Q: The target is a bacterial transcriptional repressor, or possibly one domain of it.

Target sequence: MAATSAHRVSTGERINADAKPGRLQKALENRRVRLTRQRRAILQVMDSAERHLDAGAILDRAQKIDSRVHRVTVYRTIDLLKRYGLIDELDLLHLRGDQHYYESHGPRDHIHVACLRCGKVREFESSLFEQMKAQIERDCNLKITVTRTEIGGYCESCRK

Starting binder sequence: SFERNADIFIRLVERLFYLERKLRENPFDRRLRREYERLRRIVQRLRRYYDRILFPEEVAADQ

In silico complex, binder last:
């Protein structure tokens, strides 16, 4: 995770500052949503994440940026982003009870691979999946607008 | 208290997300739609309540 550094941003003086506006922040600003300091901290965490985060991880990281971030603030921000279709909630396999993971929509679809015993989720990318989607569009005469691909199994430590 | 109500809000939002998924799968299920609409109204009231507490600058700027 390379983009977790927090830097002070002056009024326009640091066009090339280490922090850059992320996809989620730009999308909300384009919708004229007013952003408090607390919400900006949450968005910075979510935009910098390379992988899915649960709400607890988002809270912990956001509090390092702005200690006033509260758990409700995180959930309200997640709720807002979901209403706008900017993130997706991972509810893989329904085996882990109340643990929910959140990720922004990225340029490539991921395949989610979950262990059915311990509940760990990994992201898997493959050009073969992209080729399969292209074949489906050709052979089934449709434009794919959504995919949700989950693979469940047992990781090495849980296979017995 | 504030923390207990926050836990309730979070559970209700997660329930609402679940019902939205179920309605995408079963869009004409009348029981699901009624439950969703009832919960949506409750959650919307809580959203506005927490926005005033957590984001007062955002709410005040709209007035």
């Amino acid at each position: 995770m390379a983009a977790t550094s927090a830097h002070r941003v002056s009024t326009g003086e640091r066009i090339n500052a280490d922090a850059k506006p992320g996809r989620l922040q730009k999308a909300l600003e384009n919708r004229r949503v007013r952003l408090t300091r607390q919400r900006r901290a949450i968005l910075q965490v979510m935009d910098s994440a390379e992988r899915h985060l649960d709400a607890g991880a988002i809270l912990d990281r956001a509090q390092k940026i702005d200690s006033r971030v509260h758990r409700v603030t995180v959930y309200r921000t997640i709720d807002l982003l979901k209403r706008y279709g900017l993130i997706d909630e991972l509810d893989l396999l329904h085996l882990r009870g109340d643990q929910h993971y959140y990720e922004s929509h990225g340029p490539r679809d991921h395949i989610h691979v979950a262990c059915l015993r311990c509940g760990k989720v990994r992201e898997f990318e493959s050009s073969l999946f992209e080729q399969m989607k292209a074949q489906i569009e050709r052979d089934c005469n449709l434009k794919i607008t959504v995919t949700r691909t989950e693979i469940g199994g047992y990781c090495e430590s849980c296979r017995k | 208290s504030f923390e207990r109500n926050a836990d309730i809000f979070i559970r209700l939002v997660e329930r609402l997300f679940y019902l939205e998924r179920k309605l995408r799968e079963n869009p004409f299920d009348r029981r699901l739609r009624r439950e969703y609409e009832r919960l949506r109204r409750i959650v919307q009231r809580l959203r506005r309540y927490y926005d005033r507490i957590l984001f007062p600058e955002e709410v005040a700027a709209d007035q």

A: All the structures and binding changes here are computational predictions, not observations.

Q: In the first trial, is binding preserved with Asp7→Asn in the binder's first helix?

A: Yes, predicted binding is essentially unchanged. The mutation removes a negative charge, but neither version settles into a reliable position on the target, so there are no contacts to compare. The starting design remains the current lead.

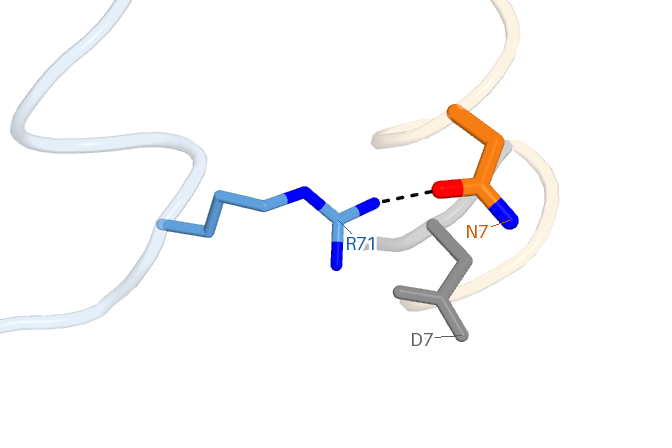
Asp7→Asn near target Arg71, with the old side chain in gray, the new one in orange and target residues in blue. Each close-up shows one of several predicted models, with close polar atoms joined by dashes; the text follows the consensus of the predictions, so the two can differ.

Q: Suppose Asp7→Glu is introduced instead. What happens to binding?

A: Probably little change. Glutamate keeps the charge and reaches further, yet the binder's placement is still uncertain, so this says little about what the position prefers. The current lead stays.

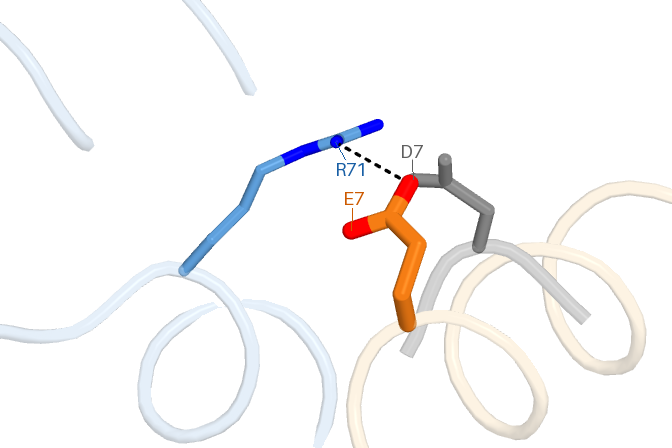
Asp7→Glu, shown with target Arg71.

Q: Should the pair Glu14→Tyr and Arg47→Gly be avoided?

A: No, it boosts predicted binding greatly and becomes the current lead. The binder now has a well-defined pose. Tyr14, in the first helix, lies against target Tyr75 and His100 and hydrogen-bonds to Tyr75. Gly47, in the second helix, only grazes target Arg76.

An aromatic ring plausibly suits those target rings better than a carboxylate does, while removing Arg47 may relieve crowding and repulsion near Arg76. The mutations arrive together, so neither can claim the credit.

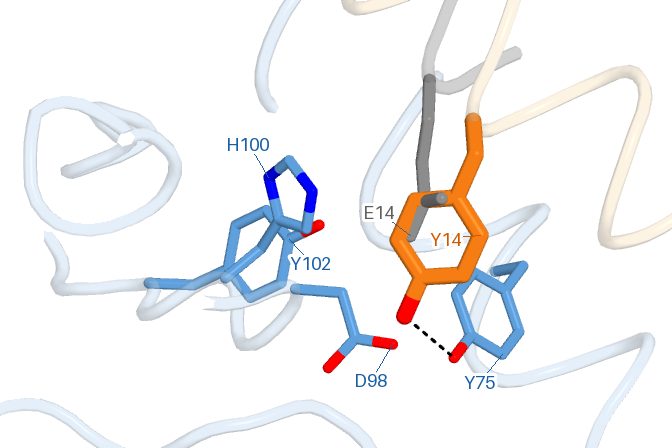
Glu14→Tyr among target Tyr75, Asp98, His100 and Tyr102.

Q: Does Phe9→Tyr, in the first helix, weaken binding?

A: Yes, it is predicted to, and the current lead stays. Both rings rest on target Val72 and Arg76, and tyrosine adds a hydrogen bond to Arg76. Elsewhere, binder Tyr14 gains contact with target Asp98, while binder Arg40 loses contact with target Arg83. These changes don't clearly explain the drop, though a partly buried hydroxyl may cost more than its hydrogen bond repays.

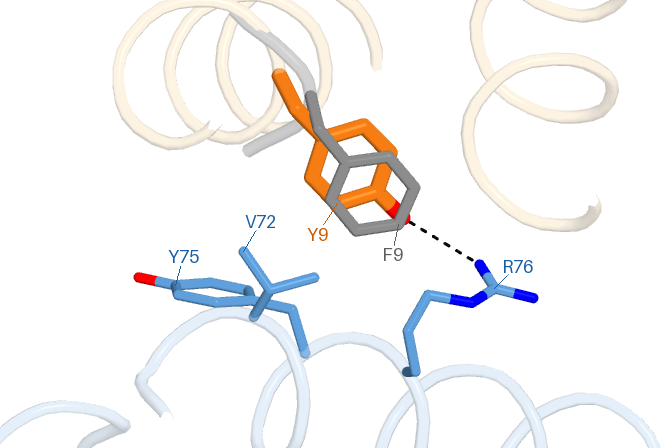
Phe9→Tyr beside target Val72, Tyr75 and Arg76.

Q: Do Phe2→Glu and Arg21→Asp together make a better or a worse binder?

A: A worse one, by prediction, so neither is kept. Both sit in the first helix. Phe2 leans on target His70, whereas glutamate finds no lasting partner. Arg21 forms a salt bridge with target Asp91, whereas aspartate puts a negative charge near target Glu89.

The binder also loses Glu3's hydrogen bond to His70 and Phe17's contact with Tyr102, although Arg24 escapes the like charge of target Lys82. Lost packing and the charge reversal could each contribute.

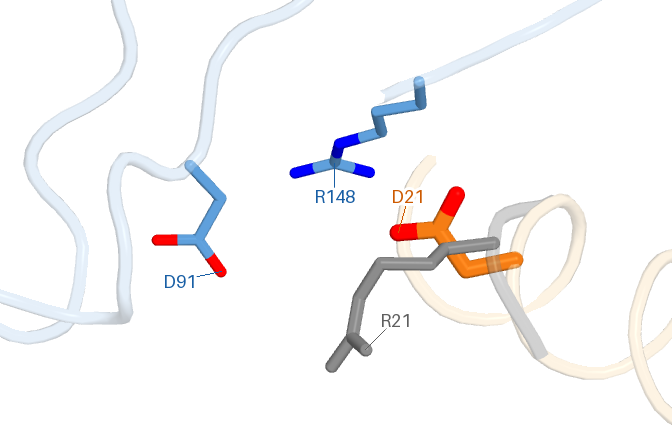
Arg21→Asp, shown with target Asp91 and Arg148.

Q: How do Ala6→Asp and Phe17→Leu affect recognition of the target?

A: Predicted recognition suffers badly, and the current lead stands. The variant has no dependable pose. In the first helix of the lead, Ala6 just brushes target His70, Arg71 and Val72, while Phe17 nestles among Ile78, Asp79, Lys82, Glu89 and Tyr102. Aspartate may force a charge into a tight space, and leucine may underfill the ring's broad site, but the trial cannot separate these effects.

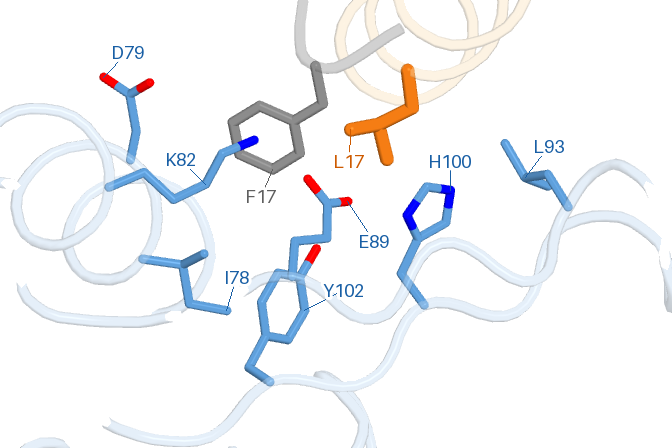
Phe17→Leu amid target Ile78, Asp79, Lys82, Glu89 and Tyr102.

Q: Is binding preserved with Ala6→Tyr and Ile10→Phe?

A: No, predicted binding falls sharply, and both are dropped. Again the binder cannot be placed with confidence. Ile10 lies a helical turn from Ala6 and ordinarily fits against target Arg71 and Tyr75. Adding large rings at both positions may hold the helix away from the target, though either one might be responsible.

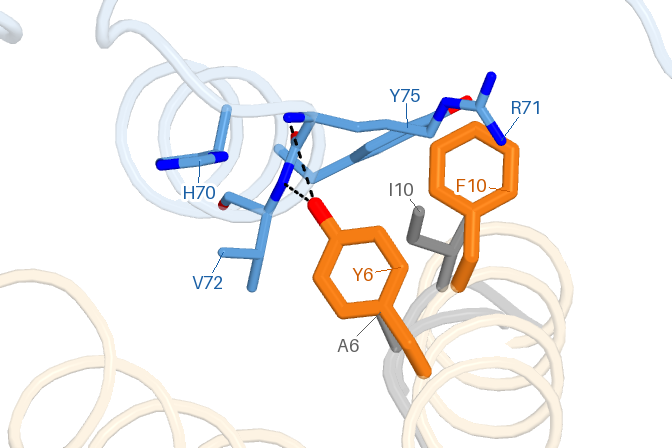
Ala6→Tyr and Ile10→Phe facing target His70, Arg71, Val72 and Tyr75.

Q: Suppose Val13→Tyr goes into the first helix. What happens?

A: Probably little change in binding, so valine stays. Valine touches target Tyr75, while tyrosine also reaches Arg76 and Asp79 and hydrogen-bonds to Arg76. Binder Ile10 gains contact with Val72 and binder Asp62 pairs with Arg34, but Phe17 loses Tyr102. There seems to be room for a ring here, yet the extra contacts bring no clear benefit.

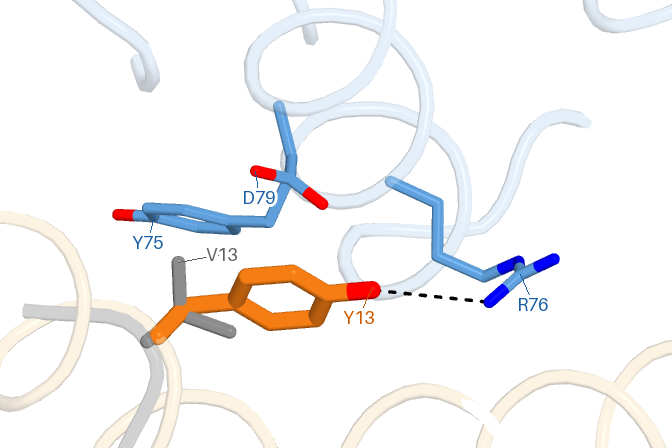
Val13→Tyr beside target Tyr75, Arg76 and Asp79.

Q: Should Phe55→Tyr and Glu58→Tyr be avoided?

A: No, together they improve predicted binding, and this becomes the current lead. Position 55 sits in the loop after the second helix, where phenylalanine rests on target Thr36, Gln38 and Thr73. Tyrosine still meets Gln38 and now hydrogen-bonds to Thr73 and the backbone of Arg68 and His70. Position 58, in the third helix, lies against Thr36 before and after.

Binder Glu57 also gains a salt bridge with target Arg68, while Phe17 loses contact with Tyr102. The well-partnered hydroxyl of Tyr55 is a plausible cause, but this pair doesn't isolate it.

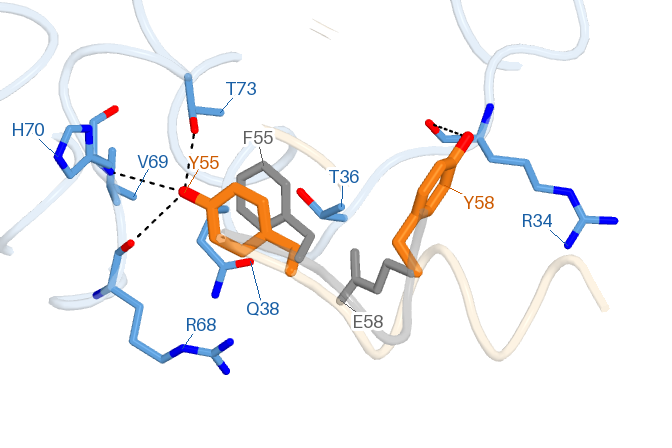
Phe55→Tyr and Glu58→Tyr with target Thr36, Gln38, Arg68, His70 and Thr73.

Q: Does Phe17→Trp weaken binding?

A: No, it is predicted to strengthen it, and Trp17 joins the current lead. Phenylalanine contacts target Ile78, Asp79 and Lys82. Tryptophan keeps these, extends to Tyr75 and Tyr102, and hydrogen-bonds to Asp79, although binder Val13 no longer touches Tyr75. The larger ring probably fills the site better, and its NH offers the carboxylate a donor that phenylalanine lacks.

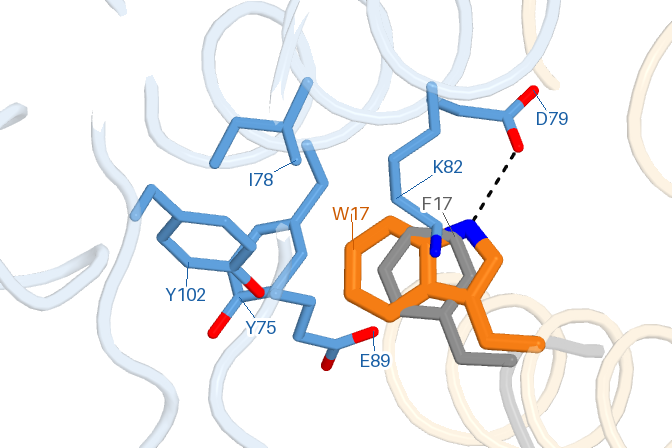
Phe17→Trp among target Tyr75, Ile78, Asp79, Lys82 and Tyr102.

Q: Does Glu25→Arg make a better or a worse binder?

A: Neither; predicted binding stays comparable, and Glu25 is retained. Neither side chain at this first-helix position holds a contact with the target, which probably explains why even a charge reversal matters so little.

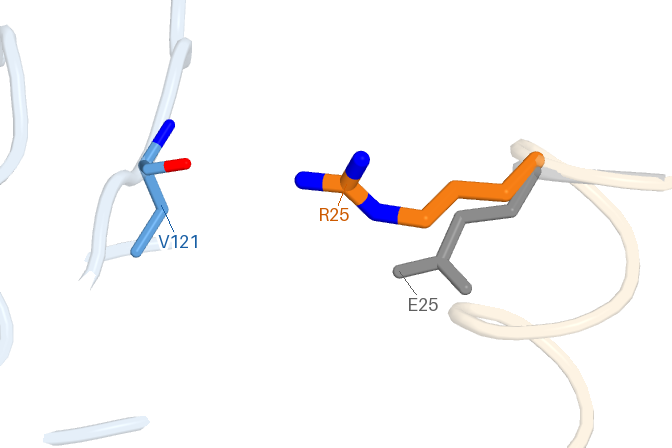
Glu25→Arg with target Val121, the earlier binder overlaid on the new pose.

Q: What do Asp51→Trp and Glu57→Trp do to recognition?

A: Predicted recognition suffers severely, so the current lead is unchanged. The variant has no reliable pose. Asp51, in the second helix, lies against target Arg76 and forms a salt bridge with it, while Glu57, in the third, pairs with Arg68. Tryptophan can match neither charge and adds considerable bulk. Either substitution, or both, could undo the fit.

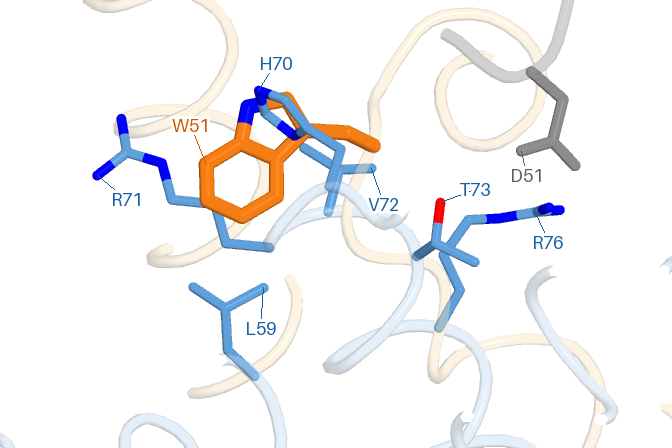
Asp51→Trp overlaid on the earlier design's pose, near target His70, Val72, Thr73 and Arg76.

Q: Is binding preserved if Tyr55→Phe and Tyr58→Glu restore the original residues there?

A: No, predicted binding is reduced, and the tyrosines stay. Phe55 settles against target Thr36, Gln38 and Thr73, without Tyr55's hydrogen bonds to Thr73 and the backbone of Arg68 and His70. In the current lead, Tyr58 hydrogen-bonds to Gln38 and the backbone of Arg37. Glu58 trades these bonds for a salt bridge with Arg37 and still touches Thr36. That bridge apparently cannot offset the combined losses.

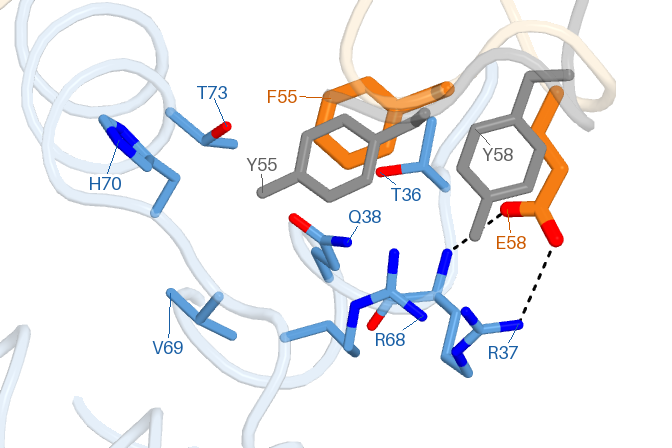
Tyr55→Phe and Tyr58→Glu with target Thr36, Arg37, Gln38, Arg68, His70 and Thr73.

Q: Suppose Asp51→Pro is introduced alone. What happens?

A: Binding is expected to weaken greatly, so Asp51 stays. No trustworthy pose remains. Proline cannot form the salt bridge with target Arg76, and it lacks the backbone NH that helps hold a helix together. The damage may therefore come from a distorted second helix as well as from the missing charge.

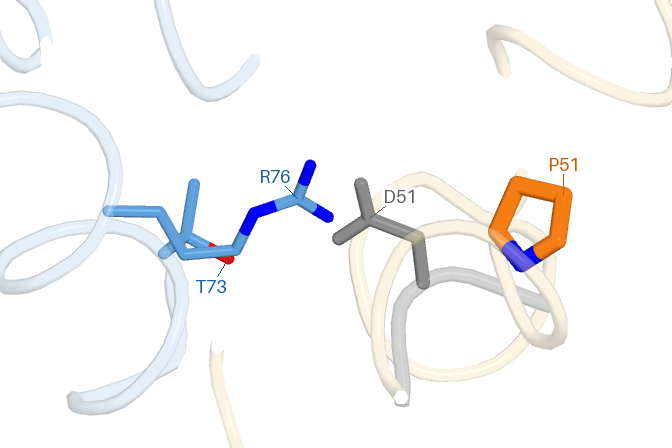
Asp51→Pro near target Thr73 and Arg76.

Q: Should Ile10→Tyr with Glu57→Asn be avoided?

A: Yes, predicted binding drops steeply, and the current lead stands. Tyr10 keeps isoleucine's contacts with target Arg71 and Tyr75 and adds Val72. However, binder Glu3 and Asp7 lose their salt bridges to Arg71, and Glu3's backbone hydrogen bond with it goes too. Asn57 gives up the salt bridge with Arg68 and finds no replacement.

The ring may disturb Arg71, which would fit the earlier result involving Phe10, but neither ring is tested alone.

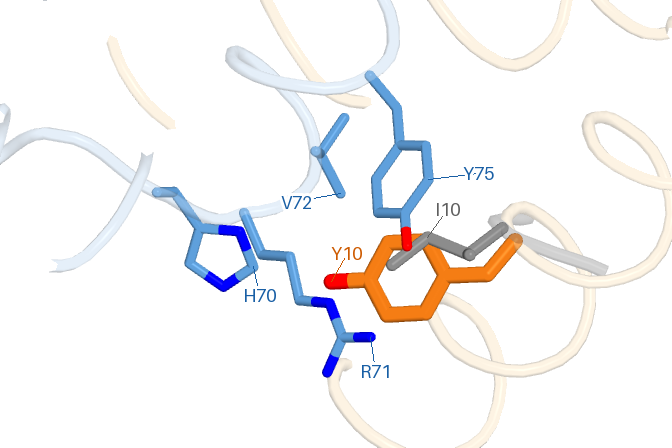
Ile10→Tyr beside target His70, Arg71, Val72 and Tyr75.

Q: Do Asp51→Glu and Tyr58→Glu weaken binding?

A: No, predicted binding looks about the same, and the current lead is kept. Glu51 preserves the packing and salt bridge with target Arg76, adds a bridge to Arg39 and hydrogen-bonds to Thr73. Glu58 still touches Thr36 but lacks tyrosine's hydrogen bonds to Arg37 and Gln38, and binder Arg48 now sits near the like-charged Arg76.

Gains and losses may cancel, or both mutations may be mild. Position 51 evidently tolerates a longer acid in this combination.

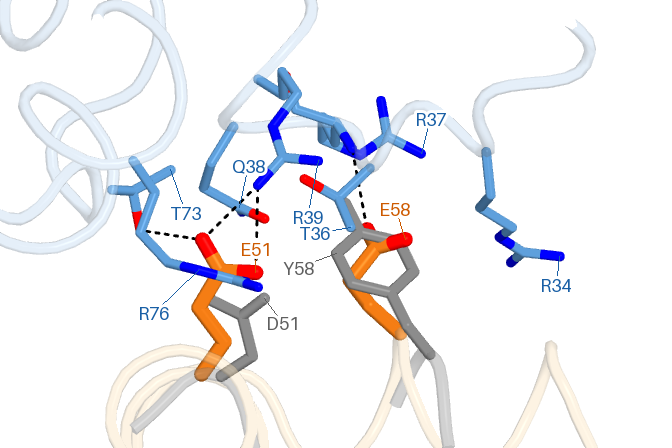
Asp51→Glu and Tyr58→Glu with target Thr36, Arg37, Gln38, Arg39, Thr73 and Arg76, the earlier binder overlaid on the new pose.

Q: Does Tyr55→Phe alone make a better or a worse binder?

A: A worse binder, as modelled, so Tyr55 stays. The ring still packs, now against target Thr36, Gln38 and Thr73, but the hydrogen bonds to Thr73 and the backbone of Arg68 and His70 disappear. Binder Glu57 also loses its bridge to Arg68, and Tyr58 its hydrogen bond to Gln38. Only the hydroxyl is removed, which suggests that it both anchors the loop and positions its neighbors.

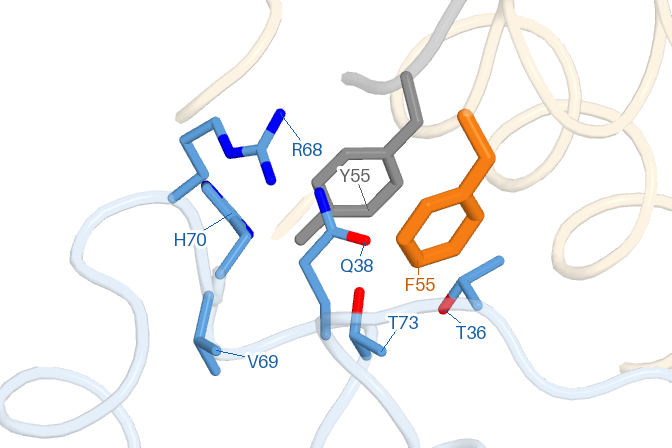
Tyr55→Phe with target Thr36, Gln38, Arg68, His70 and Thr73.

Q: Which design is best overall?

A: The one carrying Glu14→Tyr, Phe17→Trp, Arg47→Gly, Phe55→Tyr and Glu58→Tyr. It has a confidently modelled interface and is predicted to bind far better than the starting design.

Final sequence: SFERNADIFIRLVYRLWYLERKLRENPFDRRLRREYERLRRIVQRLGRYYDRILYPEYVAADQ

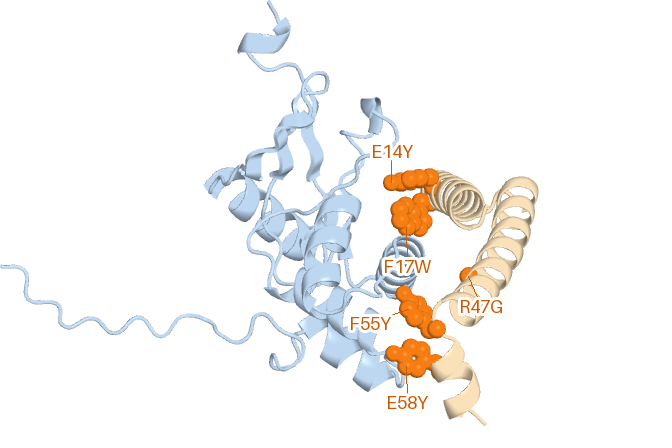
The final complex, with the target in pale blue, the binder in pale orange and side chains that differ from the start as orange spheres.

Q: What does this target want from a binder?

A: The predictions favor aromatic side chains whose polar groups find partners. The clearest cases are binder Trp17, which spans the target's Tyr75, Ile78 and Tyr102 and bonds to Asp79, and Tyr55, which bonds to Thr73 and the nearby backbone. Tyr14 against target Tyr75 and His100 is favored along with Gly47, though their shares are unresolved. Tyr58 appears less essential.

They also favor complementary charges: acids at binder positions 3 and 7 for target Arg71, at 51 for Arg76 and at 57 for Arg68, with Arg21 facing Asp91. Binder Phe2, Phe9 and Ile10 supply packing along the target's stretch from His70 to Arg76, beside a small Ala6. Much of this rests on modelled contacts and paired mutations. Positions 13 and 25 tolerate the changes tried.

The predictions argue against a hydroxyl on Phe9, removing the one on Tyr55, and proline at 51. Less certainly, they disfavor larger residues at 6 and 10, a smaller one at 17, acids at 2 and 21, and giving up the charges at 51 and 57.